# A nanobody against a Bacteroidota HTH HARE-type domain

The binder covered a largely helical face of its target, an HTH HARE-type domain-containing protein from Bacteroidota. The surface ran from a glutamate-rich helix near the N-terminus, past a histidine, to a hydrophobic loop near the C-terminus. All structures and binding effects here were predicted by a model, and none is an experimental finding.

Target sequence: MLNKLTLHEAIIEVLESKPGKKATTQEIASEINSKKLYIRKDKQQLPAYQVMMRTKLAKGRYHHLFDFMEPDIVKLKNIYTLK

Starting nanobody: EVQLVESGGGLVQPGGSLRLSCAASGFTISSYVMSWVRQAPGKGLEWVSYITSILGTTNYADSVKGRFTISRDNSKNTLYLQMNSLRAEDTASYYCARLNISRPEYDVWGQGTLVTVSS

Computed backbone of the complex, before any changes:
Amino acid sequence: MLNKLTLHEAIIEVLESKPGKKATTQEIASEINSKKLYIRKDKQQLPAYQVMMRTKLAKGRYHHLFDFMEPDIVKLKNIYTLK
Amino acid sequence: EVQLVESGGGLVQPGGSLRLSCAASGFTISSYVMSWVRQAPGKGLEWVSYITSILGTTNYADSVKGRFTISRDNSKNTLYLQMNSLRAEDTASYYCARLNISRPEYDVWGQGTLVTVSS
């Protein structure tokens, strides 16, 4: 009940405002925390590694949304195509 | 009962302006990414603009940047497209659409409103 966005949706929201629609995992986590776009159940600050885990790992579940560029850059794919 | 209804289309001369409205019912527009999409006669669909749910970040197709402005009025549950400096190539049916950003896919469409730009 606390979050209007899932974590991947919060990451999308942050990236949409960035030049080139990309940012480091640390930049993304910081903006999510400062704007309270996503609040963990334990209320702790979202760490950069959780952004990396969601965008790069998670068994590839979100690779249709994100490109991950080593070591720590996430770029939003074009998700507005008409299908 | 989810519905989008566009209005405000019409005939306008090149260089003119027009404001389109998209009234939503059955859901709250500020909870979704909302887009304008257009279809010129005999052509395919072309994405025009979107506005994001929480931050309200906007983006535009290159063909309309600097001329069109997407906005919303959450108290009226209505999406807008302000179109300035209209050109003949802007002639199209304009649709508003709701994006399920996680799929992604457009899952609600309006019926469209026709804009004709001609002398």

Numbering runs sequentially along each chain, with no antibody scheme. Target residues are marked as such, and all others belong to the binder.

At the start, CDR2 lay against target E13 and E16, CDR3 reached from target H8 and H64 to the loop around target Y80, and framework V37 and L45 touched target L82.

## CDR2 and CDR3 along the acidic helix

Trial 1 combined L55V in CDR2 with S102Q in CDR3, and was predicted to come out level with the starting design. The shorter valine still touched target E13, but lost the backbone hydrogen bond to it and the contact with target L37. The I54 backbone also released target E13. Q102 kept the bonds to target H8 and H64 and dropped the one to target E9. New contacts from V33 and Y106 to target Y80 may have compensated.

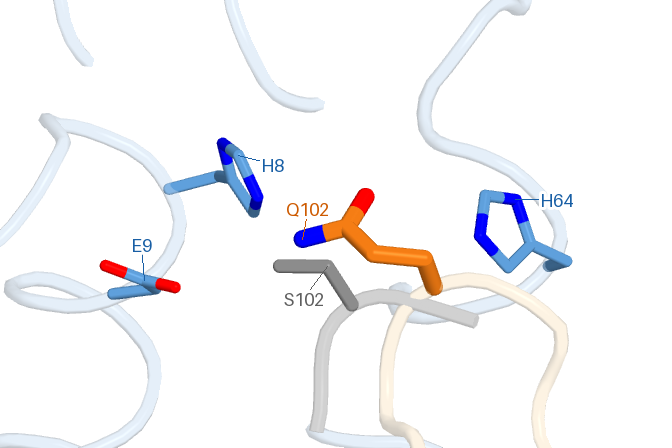
S102Q near target H8, E9 and H64, with the old side chain in gray, the new one in orange and target residues in blue. Only one of the repeated predictions is pictured each time, with dashes for its possible hydrogen bonds; the text follows the consensus of the predictions, so the two can differ.

Trial 2 made the swaps T52P, I54V and Y106H, and the computed call was worse. The model could not place this binder reliably. T52 had hydrogen-bonded to target E13, I54 had rested against target K4 and L5, and Y106 against target L82. Proline removes a hydroxyl and constrains the backbone, making it a plausible cause, though no swap was isolated.

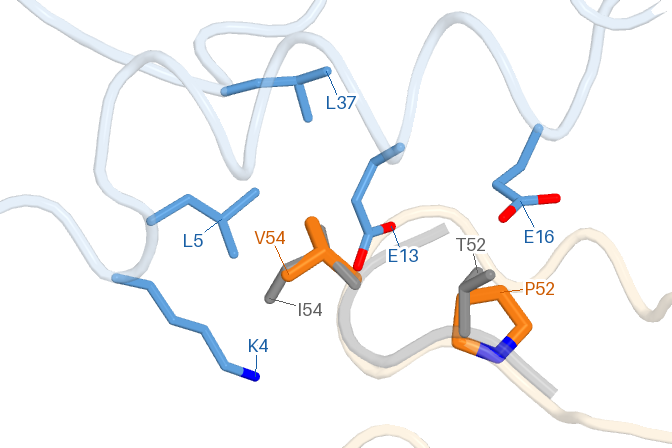
I54V and T52P with target K4, L5, E13, E16 and L37.

In trial 3, with T57N in CDR2, predicted binding held. Asparagine lay against target S17 as threonine had, suggesting that either small polar side chain suited this spot. The starting design remained the best design so far.

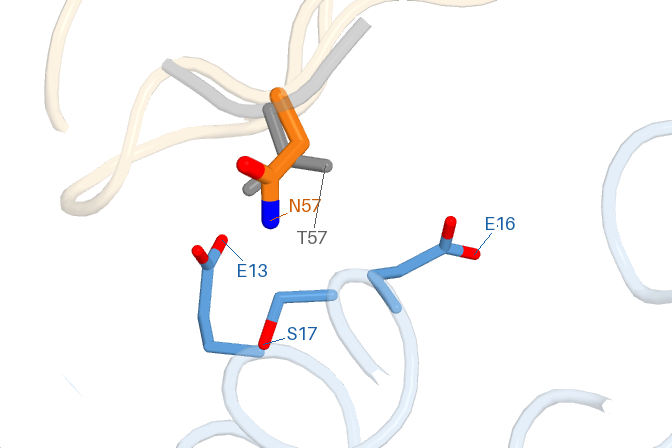
T57N beside target E13, E16 and S17.

The I54V, T57D and P104T variant of trial 4 was expected to bind about as well as the start. V54 kept target L5 and the backbone bond to target E13, but lost target K4. D57 only grazed the acidic helix. In CDR3, T104 preserved proline's contact with target I79 and added a hydrogen bond to target K83, while S102 lost its bonds to target H8 and E9. The gains and losses apparently balanced.

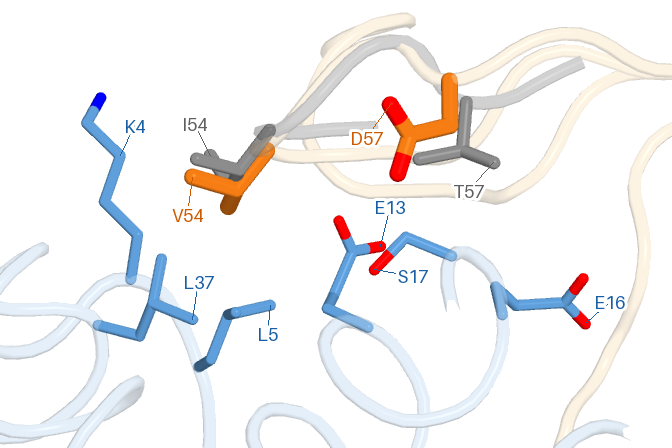
I54V and T57D with target K4, L5, E13, E16, S17 and L37.

Trial 5 introduced S53M in CDR2, which was predicted to come out ahead of the starting design. Serine had hardly reached target L5 and E13. Methionine settled against both, and its backbone hydrogen-bonded to target E13. Its long, flexible side chain probably buried the leucine and the nonpolar stem of the glutamate. This became the best design so far.

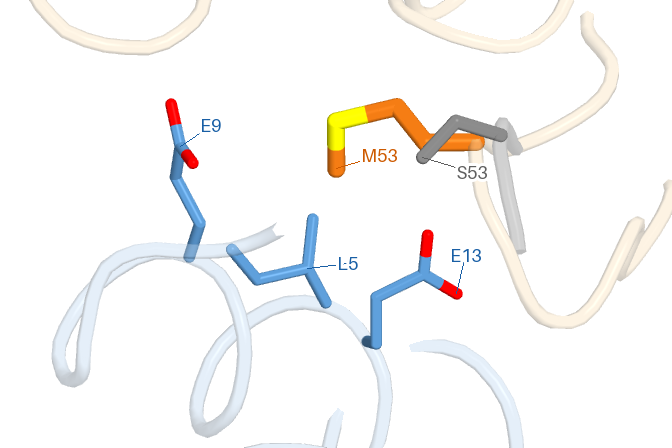
S53M beside target L5, E9 and E13.

For T52S, T57Y and I101H in trial 6, the predicted call was no real difference, and the swaps were not kept. S52 retained a hydroxyl and the bond to target E13, though it lost touch with target E16. Y57 covered target E16 and S17 as threonine had. In CDR3, H101 traded isoleucine's nonpolar contacts with target E9, I12 and I79 for a hydrogen bond to target E9. M53 and L99 picked up target I12 and I79, respectively, perhaps covering the loss.

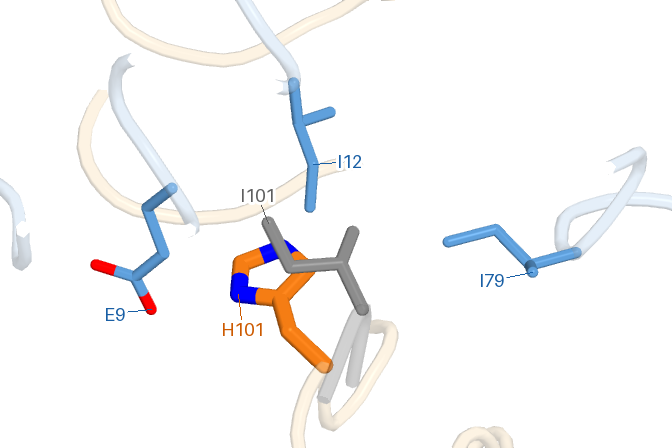
I101H with target E9, I12 and I79.

With T52Y in trial 7, modelled binding worsened sharply. No dependable bound arrangement emerged to compare with threonine's hold on target E13 and E16. Tyrosine also has a hydroxyl, but carries it beyond a large ring, which probably could not fit where threonine and serine had.

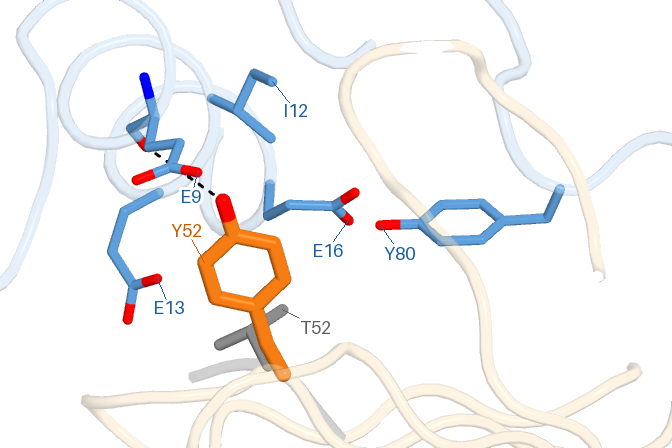
T52Y with target E9, I12, E13, E16 and Y80.

The Y50W and I54F variant of trial 8 was predicted to be less able to bind. Again the complex could not be modelled with confidence. Y50 had hydrogen-bonded to target E16 and K21 and leaned on target Y80, while I54 had touched target K4, L5 and L37. Both swaps added bulk to CDR2, so either could have crowded the interface.

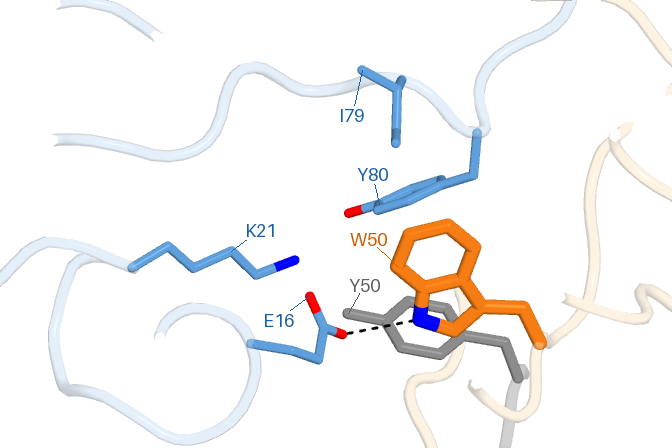
Y50W with target E16, K21, I79 and Y80.

## CDR1 and the target's N-terminal loop

Trial 9 placed S31I in CDR1, and the prediction put it ahead of the best design so far. Serine had made no lasting contact, whereas isoleucine reached target K4. Lysine has a long hydrocarbon stem beneath its charge, and covering it probably extended the interface at its edge. The swap was carried forward alongside M53.

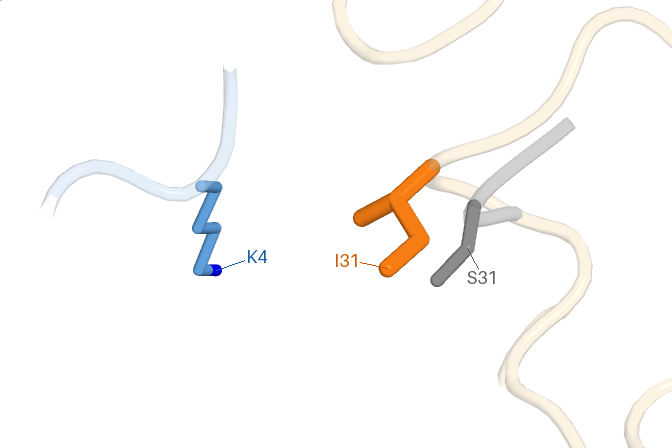
S31I beside target K4.

## Between the helix and target Y80

Trial 10 paired Y50A with I101L, and the computed call was better. Alanine gave up tyrosine's hydrogen bonds to target E16 and K21 but still touched target Y80. Framework W47 now also met target Y80, and N59 in CDR2 bonded to target K21, as though removing the ring had let its neighbors approach. L101 kept target I12 and lost target E9 and I79, the latter now touched by L99. Both swaps were kept, with their separate shares unresolved.

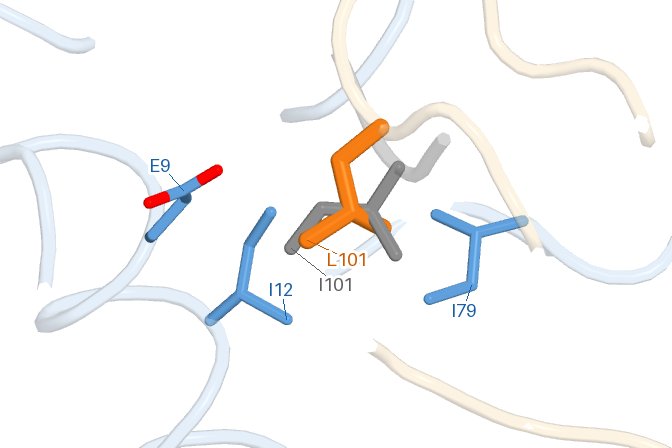
I101L with target E9, I12 and I79.

Trial 11 restored two starting residues with A50Y and M53S, and predicted binding worsened greatly. Y50 recovered its bonds to target E16 and K21, but W47 lost target Y80 and L82. S53 hydrogen-bonded to target E13 in place of methionine's broad contact with target L5, E9, I12 and E13. The added polar bonds apparently could not replace the lost nonpolar contact.

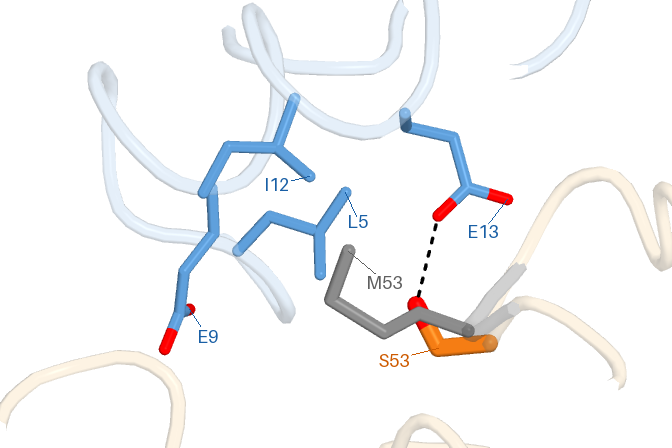
M53S, shown from the paired swap, with target L5, E9, I12 and E13.

The M53S variant of trial 12 was expected to bind less well than the best design so far. Serine again bonded to target E13 without covering the surrounding patch, while I31 lost target K4 and W47 lost target L82. This confirmed methionine's value in the model. The drop was smaller than in trial 11, implying that alanine also suited position 50 better than tyrosine in this setting.

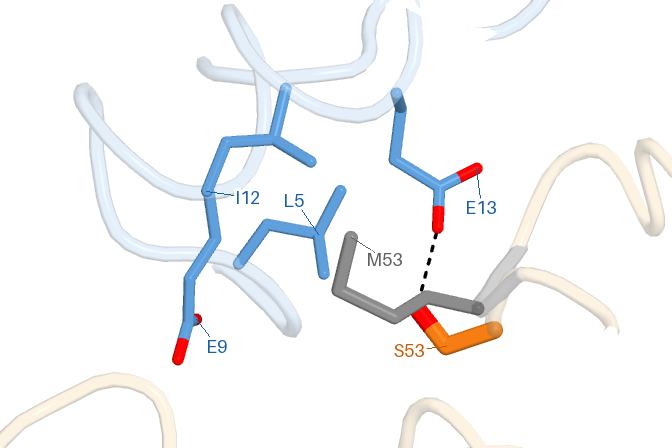
M53S with target L5, E9, I12 and E13.

## CDR3 near the target's histidines

Trial 13 combined S102D and Y106H, and was predicted to finish level with the best design so far. By this stage S102 held only a backbone bond to target H64. Aspartate kept it and added a hydrogen bond to target H8, but brought its negative charge near target E9. H106 largely withdrew from target L82, which tyrosine had covered. These effects may have cancelled, and neither swap was retained.

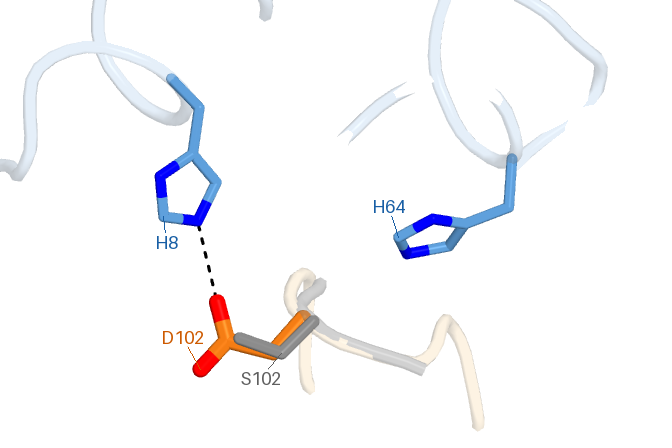
S102D with target H8 and H64.

For Y32H, S102D and P104S in trial 14, the predicted call was better. D102 again bonded to target H8 and H64, this time without the close approach to target E9. S104 gave up most of proline's contact with target H64, L65 and I79, but L101 gained target I79 and a backbone bond to target H64. Removing proline may have let the loop settle differently. Position 32 in CDR1 made no persistent contact before or after. All three swaps were carried forward, and none could be credited alone.

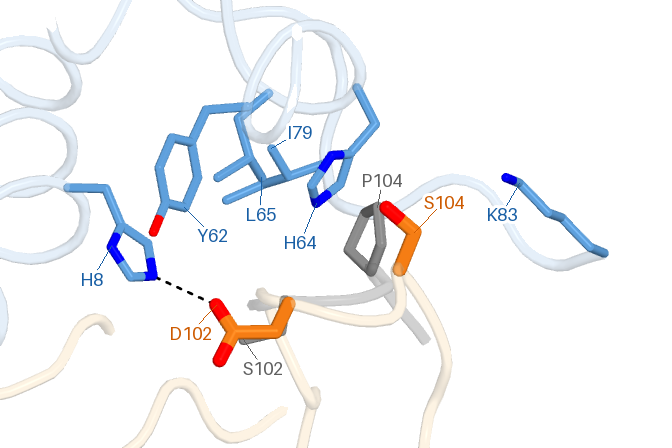
P104S and S102D with target H8, Y62, H64, L65, I79 and K83.

## CDR2 around target E13 and E16

With L55P in trial 15, modelled binding worsened sharply. Proline has no backbone NH to donate, and it lost leucine's bond to target E13 and contact with target L37. I54 also lost target L5 and its own bond to target E13. The L55V variant in trial 1 had shed both backbone bonds without a predicted penalty, so proline probably did further harm by distorting the loop.

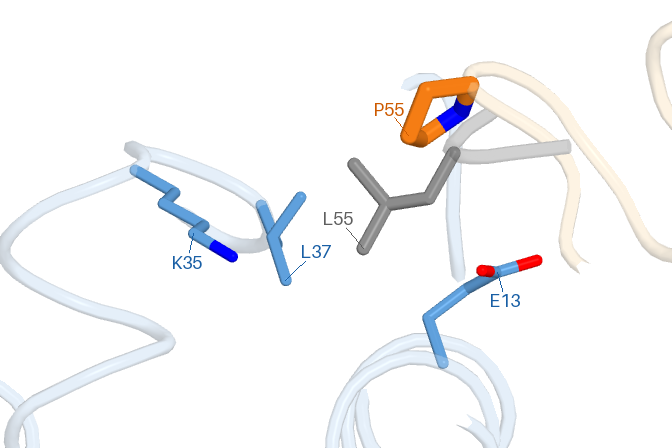
L55P with target E13, K35 and L37.

The A50R variant of trial 16 was predicted to be much less able to bind. Arginine still touched target Y80 and formed a salt bridge with target E16, but it also sat near the positive charge of target K21. W47 and N59 lost their respective contact and hydrogen bond with target Y80. Bulk and repulsion together seem to have outweighed the salt bridge.

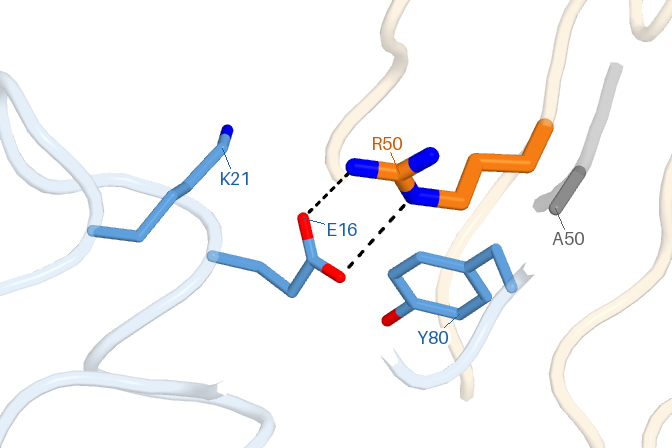
A50R with target E16, K21 and Y80.

Trial 17 made the swap T52N, which was expected to fall far behind the best design so far. Threonine had bonded to target E13 and rested against target E16, while asparagine held neither consistently. Polarity alone seemed insufficient, probably because the longer amide could not reproduce the hydroxyl's position.

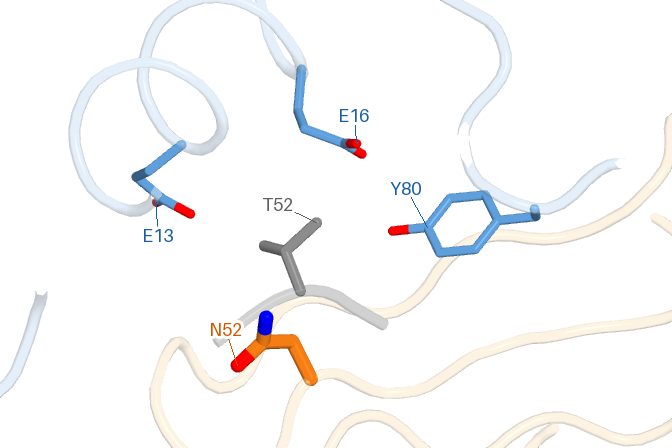
T52N with target E13, E16 and Y80.

For A50V in trial 18, the computed call was far worse. Valine touched target Y80 as alanine had, but N59 lost its hydrogen bonds to target K21 and Y80, and W47 lost target L82. Even this small branched side chain apparently disturbed its neighbors. As with tyrosine and arginine, the likely lesson was that position 50 needed to leave room.

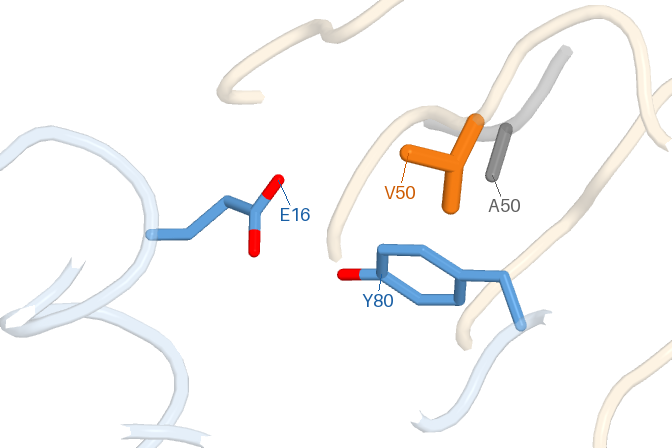
A50V with target E16 and Y80.

With T52N, R103K and S104L in trial 19, predicted binding worsened. N52 bonded to target E16 here, but again lacked threonine's bond to target E13. In CDR3, neither arginine nor lysine at 103 engaged the target steadily. L104 reached target H64, L65 and I79, while L101 lost target I79. The drop was smaller than for T52N alone, so the CDR3 swaps may have partly compensated.

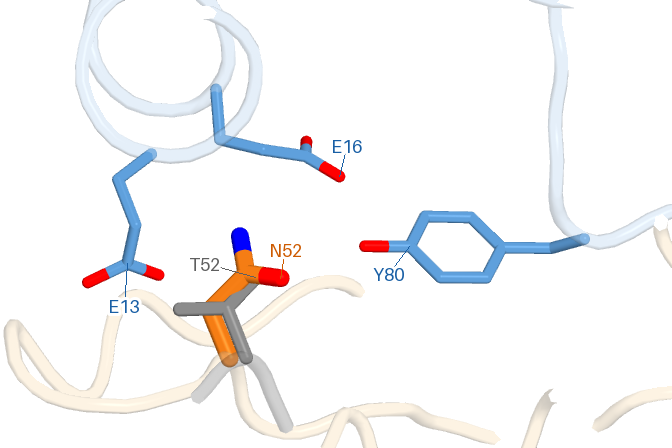
T52N, shown from the triple swap, with target E13, E16 and Y80.

## The whole interface

The overall best was the design from trial 14, carrying S31I, Y32H, Y50A, S53M, I101L, S102D and P104S. It was predicted to bind far better than the start, with a confidently modelled interface.

Final nanobody: EVQLVESGGGLVQPGGSLRLSCAASGFTISIHVMSWVRQAPGKGLEWVSAITMILGTTNYADSVKGRFTISRDNSKNTLYLQMNSLRAEDTASYYCARLNLDRSEYDVWGQGTLVTVSS

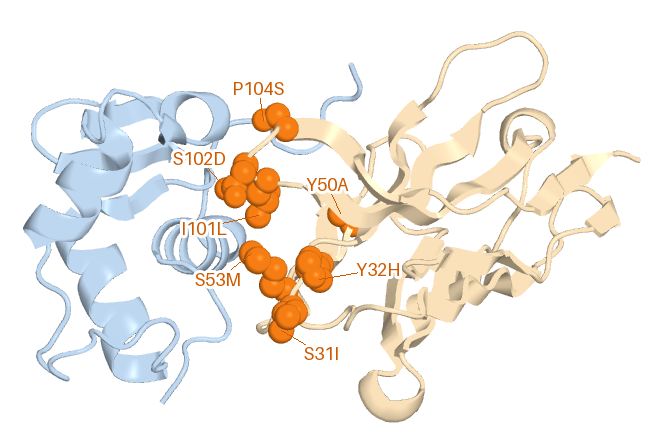
The final complex, with the target in pale blue, the binder in pale orange and side chains that differ from the start as orange spheres.

The predictions favored a binder that combined nonpolar cover of the acidic helix with well-placed hydrogen bonds. Position 53 wanted a long hydrophobic side chain across target L5, E9, I12 and E13, and position 31 benefited from isoleucine against target K4. Position 52 favored a small hydroxyl-bearing residue for target E13, which the backbones of I54 and L55 also held.

Near the target's C-terminal loop, the predictions favored alanine at 50, apparently leaving W47 room to cover target Y80 and L82, and N59 room to bond to target E16, K21 and Y80. V37, L99 and Y106 completed the cover of that loop. In CDR3, L101 against target I12, L65 and I79, D102 at target H8 and H64, and a small residue at 104 were favored as a set, while position 57 in CDR2 tolerated varied side chains.

The predictions argued against anything larger than alanine at 50, tyrosine or asparagine at 52, serine at 53 and proline at 55, and cast doubt on proline at 52. They did not favor adding a hydrogen bond or salt bridge when it cost the close fit of neighboring residues.